Mutating a nanobody against the bacterial nucleoid-associated protein B7Z02_07070

The target, B7Z02_07070: MLKGLGGLGGLGDMSKMMKAAQEMQTRMAALTEEMDRITVTGESGAGLVKAVCTAKGELKSLDIDPSIFQPSEKEVVEDLILAAIKDAQKRAQDRTRQEQQKMMQEMGLPADMKLPF

The starting nanobody, numbered sequentially along its chain: QVQLVETGGGLVQPGGSLRLSCTASGFTSRFLISRWVRQAPGKGLEWLSGINYFNGKTTYADSVKGRFTISRDNAKNTLYLQMNSLQPDDTAVYFCAADGYRNHFSSLSSVEADYWGQGTQVTVSS

Computed backbone of the complex, before any changes:
């Protein structure tokens, strides 16, 4: 009959950290794959232009209110389109950071841990 | 230099109506959003209504919804506020305010703006 294992504190802690590191690597790979499917929407002009991109920042679509389609408004249209795309890309960066932090919290890791990617 | 000038304020009895106007001058400015904001005696700024210059979308604060109507005449470069069913607590200085089109993330409901008028006094009393 085998009873108890002595001296597990140091080795048990190291094994738990190695398992956590392996799980983090697996979850990070899955998160990176999912970021191509997560979308965010940026907008400008109080809704005159909306831009959709993925969490990686790939632009997927634009929706432009027809009220700004006038030749005399070229500068306005260009400025609003650019602003909506930049807003979408900023939201994508924020979303990626949030998803990475959420994953780290679910794994019980420090919020200030640097990620390898 | 852009200037916004409000007109149409004055003294009115409770239950009465008043129409405010705000004319932009100085040069043709391309606004994105125009707003009406008021300040009652001893109070902070209160946003009332906003309108998108291009698509005409409007919003209203709950305190004035159904009583006040914002509108705009782009040919005259003039913003309007029709105020109906006025009560003593509507007494305030009324400001028009506007954001230029380069203020890309401005909101219809805000007490901050790129341009402000001087204000017009509205007094509601018996």
């Amino acid at each position: 009959m085998l009873k108890g294992l002595g001296g597990l504190g140091g080795l048990g802690d190291m094994s738990k950290m190695m398992k956590a590191a392996q799980e983090m690597q697996t979850r990070m790979a899955a998160l990176t794959e999912e970021m191509d499917r997560i979308t965010v929407t940026g907008e400008s002009g109080a809704g005159l232009v909306k831009a959709v991109c993925t969490a990686k920042g790939e632009l997927k679509s634009l929706d432009i209110d027809p009220s700004i389609f006038q030749p005399s408004e070229k500068e306005v249209v260009e400025d609003l389109i650019l602003a909506a795309i930049k807003d979408a890309q900023k939201r994508a960066q924020d979303r990626t950071r949030q998803e990475q932090q959420k994953m780290m919290q679910e794994m019980g890791l420090p919020a200030d841990m640097k990620l390898p990617f | 230099q852009v200037q916004l000038v409000e007109t149409g304020g004055g003294l009115v009895q409770p239950g009465g109506s008043l129409r405010l106007s705000c004319t932009a001058s100085g040069f043709t400015s391309r606004f994105l959003i125009s707003r009406w904001v008021r300040q009652a005696p001893g109070k902070g700024l209160e946003w009332l209504s906003g309108i998108n210059y291009f698509n005409g979308k409007t919003t209203y604060a709950d305190s004035v919804k159904g009583r006040f109507t914002i509108s705009r005449d782009n040919a005259k470069n003039t913003l309007y506020l029709q105020m109906n069913s006025l009560q003593p607590d509507d007494t305030a200085v009324y400001f028009c305010a506007a954001d230029g089109y380069r203020n890309h993330f401005s909101s219809l409901s805000s007490v901050e703006a790129d341009y402000w008028g001087q204000g017009t006094q509205v007094t509601v009393s018996s």

All structures and changes in binding described here were computed predictions, not measurements.

The first trial was His104→Ser + Phe105→Gly. The binder's His104 made a backbone hydrogen bond with target Gly45 and lay against Asp79, Leu80 and Ala83, while Phe105 covered target Ala83 and Asp87. The prediction: a worse binder than the starting design, which served as the reference. No reliable binding position emerged, perhaps because two small residues could not cover the target helix.

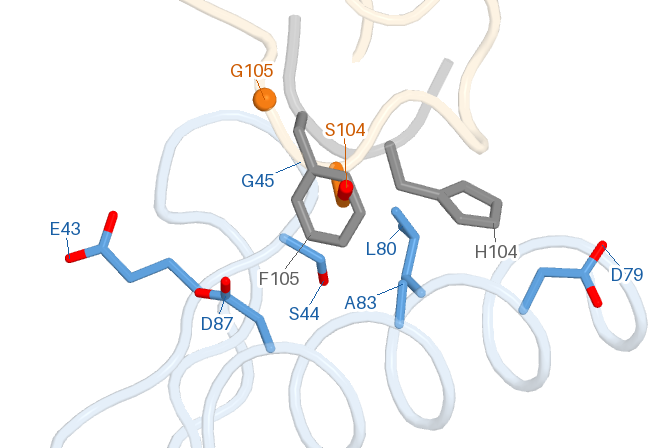
His104→Ser + Phe105→Gly near target Gly45, Ala83 and Asp87, with old side chains gray, new ones orange and the target blue. Dashes in these pictures mark polar contacts in a single prediction; the text follows the consensus of the predictions, so the two can differ.

Consider Asn52→Tyr + Phe54→Lys + His104→Arg. Asn52 hydrogen-bonded to the target's Gly45 backbone, and Phe54 sat among target Leu48, Ile68, Glu73 and Val76. Predicted affinity was sharply lowered, and the complex was uncertain. Lysine may have suited that largely nonpolar patch poorly, despite the acids nearby.

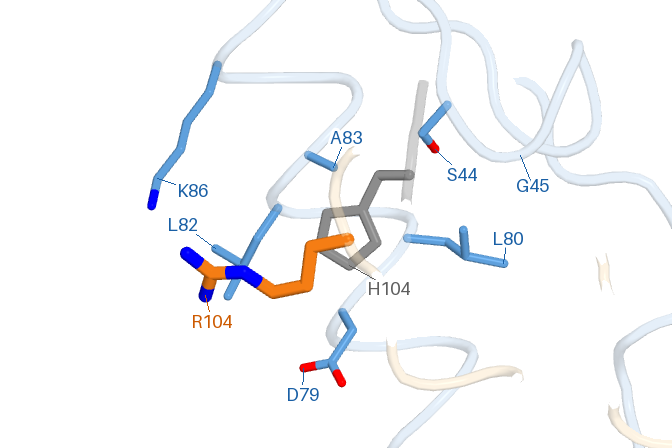
His104→Arg near target Asp79, Leu80 and Ala83.

Ile33→Val + Phe54→His + Asn55→Arg altered the same ring, along with Ile33, which touched target Ala46, and Asn55, which hydrogen-bonded to target Asp65. This was a large computed regression, with no dependable pose. A more polar ring or a bulky arginine could have been responsible.

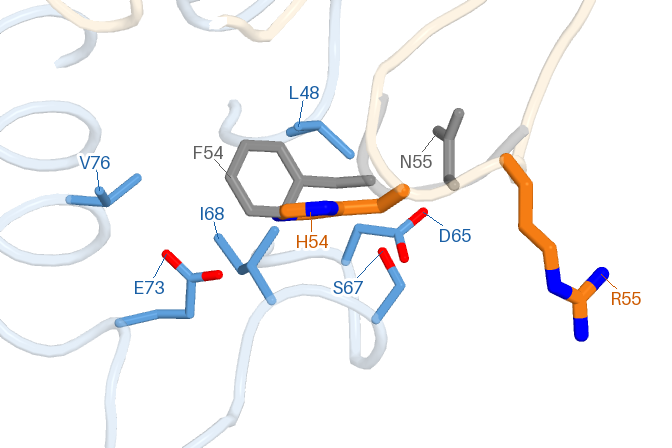
Phe54→His + Asn55→Arg near target Leu48, Asp65 and Ile68.

Ile33→Leu + Ser34→Thr + His104→Gly changed the contacts with target Ala46 and the helix; Ser34 had no steady partner. The variant was expected to bind far less strongly and could not be placed reliably. Glycine may have cost both packing and backbone rigidity.

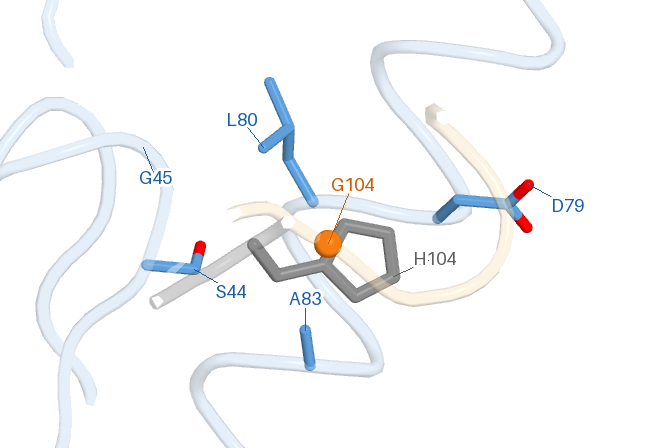
His104→Gly near target Gly45, Asp79 and Ala83.

Next came Arg30→Met + Phe54→Gln + Tyr101→His. Arg30 formed salt bridges with target Glu73 and Glu75, while Tyr101 hydrogen-bonded to target Glu75 and rested on Val76 and Asp79. The prediction: a much worse binder, with no settled position. All three original side chains touched target Val76, so reduced cover there may have contributed.

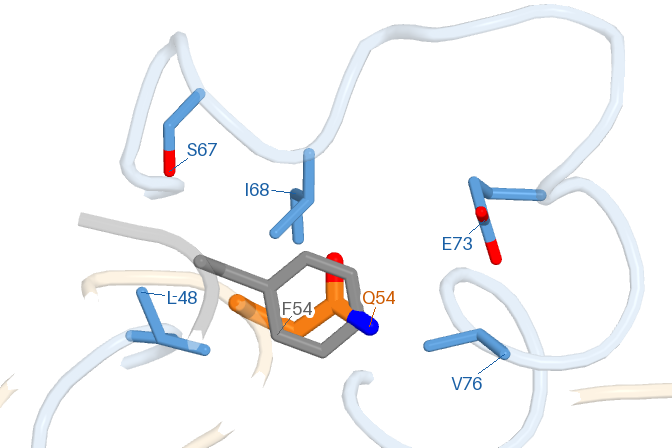
Phe54→Gln near target Leu48, Ile68 and Val76.

Consider Asn52→Ile + Phe105→Tyr, which replaced the amide bonded to target Gly45 and the ring on target Ala83 and Asp87. Predicted affinity was raised, and this variant became the reference. Ile52 traded the hydrogen bond for nonpolar contact with target Ala46 and Leu48. Tyr105 kept the ring's packing and hydrogen-bonded to the target's Ala83 backbone. Either change could explain the gain.

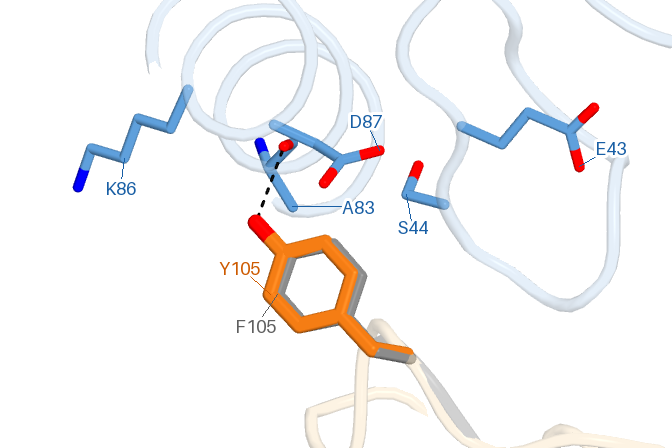
Phe105→Tyr near target Ala83 and Asp87.

Ile52→Leu + Tyr101→Asp changed the residues lying on target Ala46 and Leu48 and on target Glu75, Val76 and Asp79. The modelled result was a regression from the reference. Leu52 retained only Leu48, and Asp101 just grazed Val76. A short acid was probably a poor substitute for a ring between two target carboxylates.

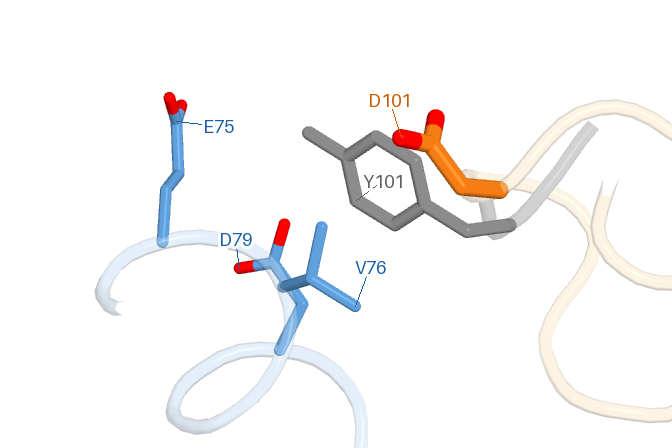
Tyr101→Asp near target Glu75, Val76 and Asp79.

Arg30→Leu + Phe54→Leu + His104→Gln replaced the arginine paired with target Glu73 and the rings beside target Ile68 and Ala83. This variant was expected to bind much less strongly. Its placement was unresolved, but losing two flat packing surfaces was a plausible cause.

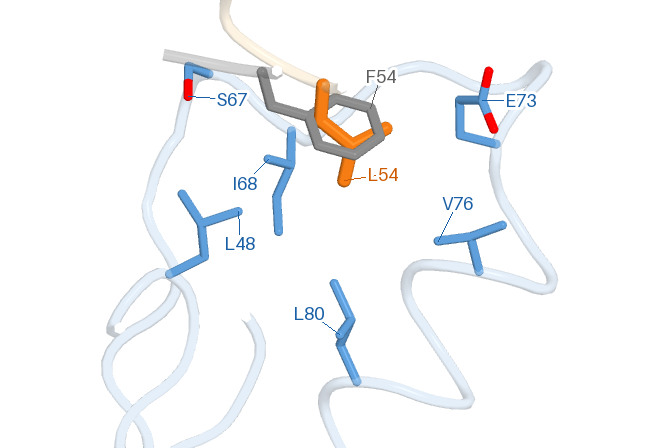
Phe54→Leu near target Leu48, Ile68 and Val76.

Phe54→Val + Asn55→Tyr + Tyr101→Trp altered both rings touching target Val76 and the amide bonded to target Asp65. The prediction: a far worse binder, lacking a trustworthy pose. Valine may have underfilled its site while the larger residues crowded theirs.

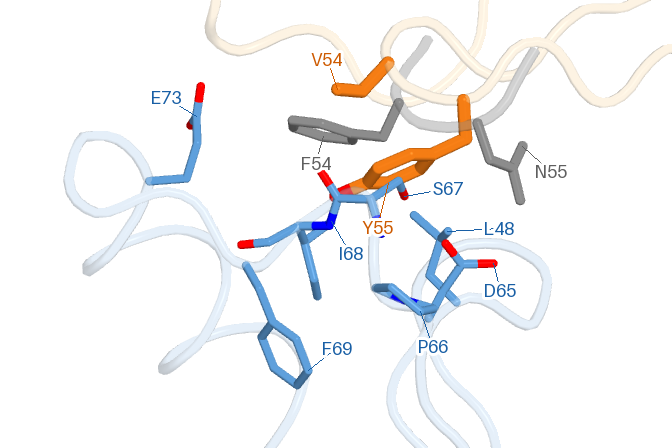
Phe54→Val + Asn55→Tyr, laid onto the reference pose, near target Leu48, Asp65 and Ile68.

Consider Arg30→Leu + Phe54→Trp + His104→Phe, again at the residues facing target Glu73, Ile68 and Ala83. Computed affinity was neither appreciably raised nor lowered, and the reference stayed. Leu30 had no steady partner, but Trp54 covered the nonpolar patch, and Phe104 kept the Gly45 backbone bond while touching target Asp79, Leu80 and Ala83. Since the earlier Leu54 and Gln104 variant also carried Leu30, rings at one or both positions apparently made the difference.

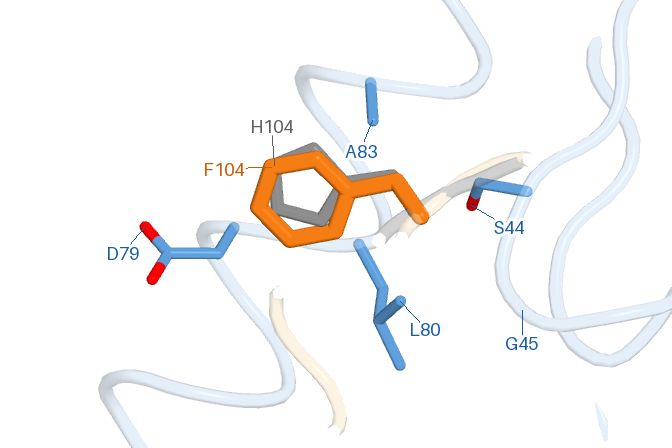
His104→Phe near target Gly45, Asp79 and Leu80.

Ile52→Leu + His104→Tyr + Tyr105→Phe changed the residue on target Ala46 and Leu48 and both rings on target Ala83. A regression was predicted. Tyr104 gained a hydrogen bond to target Asp79, but Phe105 could not bond to the Ala83 backbone, and binder Tyr101 lost its packing against Asp79. Those losses, or leucine's different branching, may have outweighed the gain.

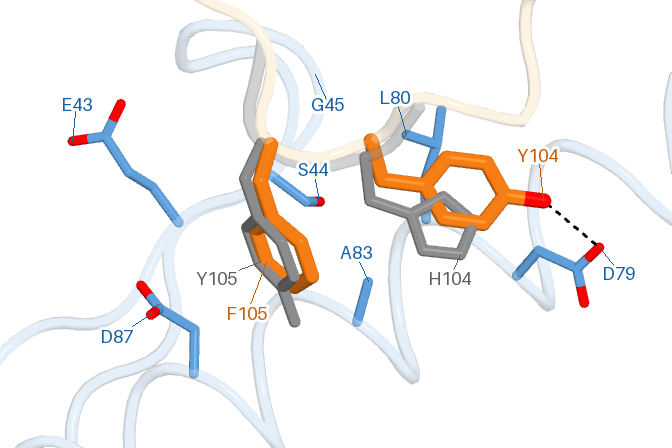
His104→Tyr + Tyr105→Phe near target Asp79, Ala83 and Asp87.

Phe54→Tyr + Arg102→Lys + His104→Tyr altered the rings beside target Ile68 and Ala83, plus an arginine bridging target Glu75 and Asp79. The variant was predicted to bind more strongly and became the reference. Tyr54 added a hydrogen bond to target Glu73, Tyr104 and Tyr101 both bonded to target Asp79, and Lys102 kept only the Glu75 bridge. The tyrosines may have helped by reaching carboxylates without giving up ring packing.

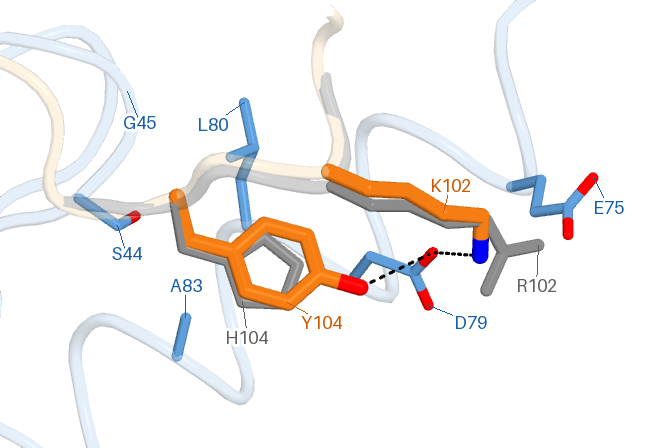
Arg102→Lys + His104→Tyr near target Glu75, Asp79 and Leu80.

Tyr54→Phe + Tyr101→Asp + Tyr104→Ser replaced the tyrosines bonded to target Glu73 and Asp79. The prediction: a much worse binder. Those bonds disappeared, Ser104 only brushed the target, and binder Tyr105 took over the backbone bond with target Gly45. The loop seemingly shifted once it lost two supporting rings.

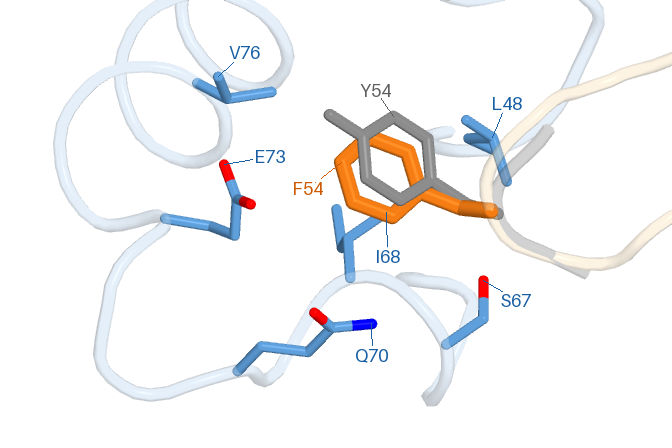
Tyr54→Phe near target Ile68, Glu73 and Val76.

Consider Phe31→Ile + Asp99→Thr + Tyr104→Phe. Of the old residues, only Tyr104 steadily touched the target, at Gly45, Asp79, Leu80 and Ala83. Predicted affinity was raised, making this the reference. Phe104 kept the packing and backbone bond without the hydrogen bond to Asp79, suggesting that the hydroxyl was dispensable. Ile31 and Thr99 had no steady partners, so the contacts did not explain the gain.

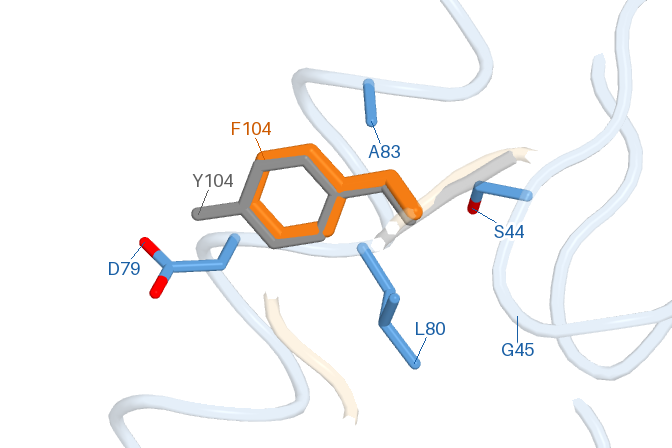
Tyr104→Phe near target Asp79, Leu80 and Ala83.

In Tyr101→Ala + Tyr105→Asn + Ser106→Phe, the outgoing tyrosines had covered target Val76, Asp79, Ser44, Ala83 and Asp87, while the serine skimmed target Ala46. This was a large modelled regression. Ala101 and Asn105 held no steady contacts, probably for lack of reach, and Phe106 still only skimmed Ala46.

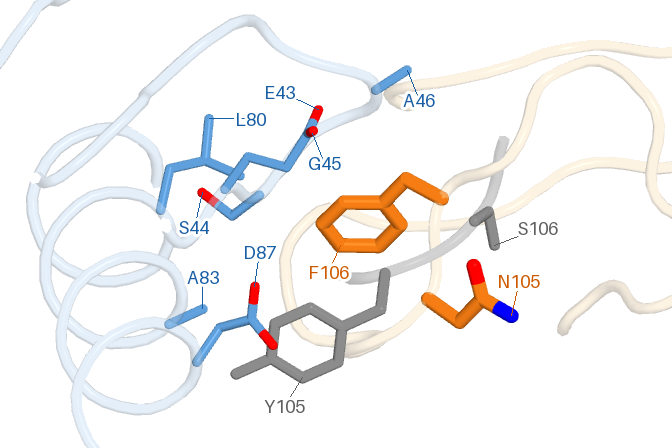
Tyr105→Asn + Ser106→Phe near target Ala46, Ala83 and Asp87.

Leu32→Phe + Asn55→Asp changed the residues touching target Gly45 and hydrogen-bonding to target Asp65. The variant was expected to bind far less strongly. Phe32 still met Gly45, but Asp55 put a negative charge beside Asp65, making repulsion a likely contributor. Binder Ile33 and Phe104 also lost contact with target Ala46 and Leu80, respectively.

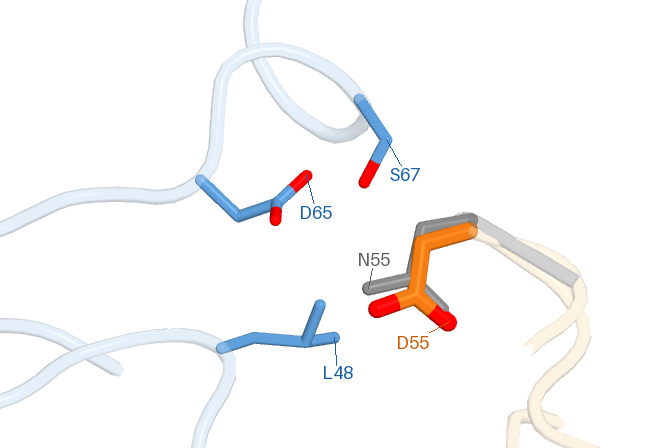
Asn55→Asp near target Leu48 and Asp65.

Tyr54→Ile + Tyr101→Ile + Phe104→Tyr altered the rings bonded to target Glu73 and Asp79 and the one lying on target Leu80. The prediction: a far worse binder, with no reliable placement. Tyr104 had been accommodated before, so the isoleucines were the likelier cause.

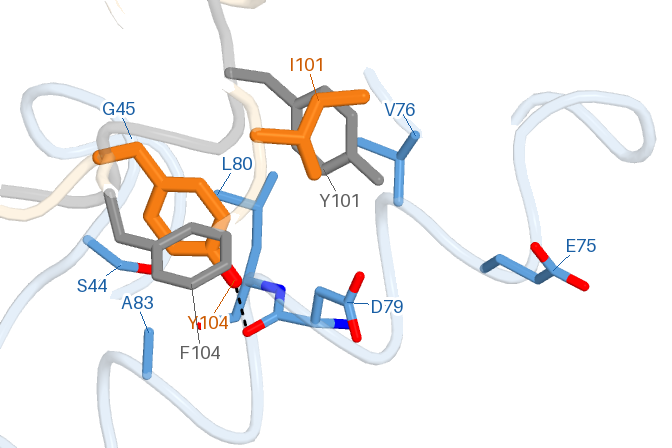
Tyr101→Ile + Phe104→Tyr near target Val76, Asp79 and Leu80.

The best design overall carried Phe31→Ile + Asn52→Ile + Phe54→Tyr + Asp99→Thr + Arg102→Lys + His104→Phe + Phe105→Tyr. It was predicted to bind far better than the start, with moderate confidence in its modelled interface.

Its sequence: QVQLVETGGGLVQPGGSLRLSCTASGFTSRILISRWVRQAPGKGLEWLSGIIYYNGKTTYADSVKGRFTISRDNAKNTLYLQMNSLQPDDTAVYFCAATGYKNFYSSLSSVEADYWGQGTQVTVSS

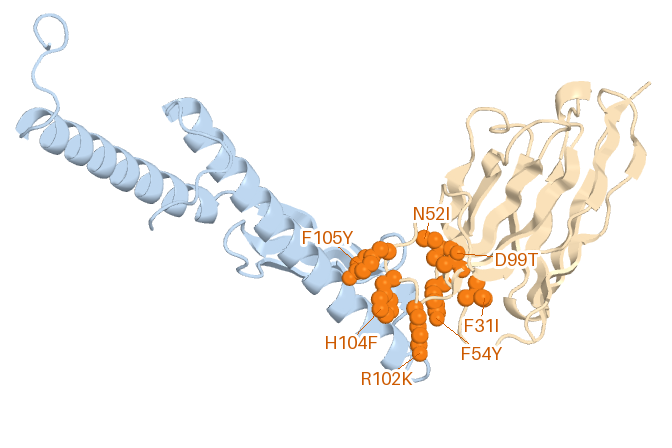
The final complex, with the target pale blue, the binder pale orange and the mutated side chains as orange spheres.

The predictions favored aromatic side chains at binder positions 54, 101, 104 and 105, laid over nonpolar surface edged with acids. Tyrosine suited position 54, covering target Leu48, Ile68 and Val76 while bonding to Glu73. It also suited 101, beside target Asp79, and 105, where it reached the target's Ala83 backbone. Position 104 accepted phenylalanine or tyrosine against the helix, with its backbone bonded to target Gly45. In support, the favored designs had isoleucine at 52, on target Ala46 and Leu48, and a neutral asparagine at 55, facing target Asp65.

The predictions disfavored small or non-aromatic replacements for the four rings, and aspartate at 55 or 101 beside the target's own acids. Variants that added positive charge at 54, 55 or 104 also fared poorly. Because every trial combined mutations, these preferences were inferred from patterns across variants.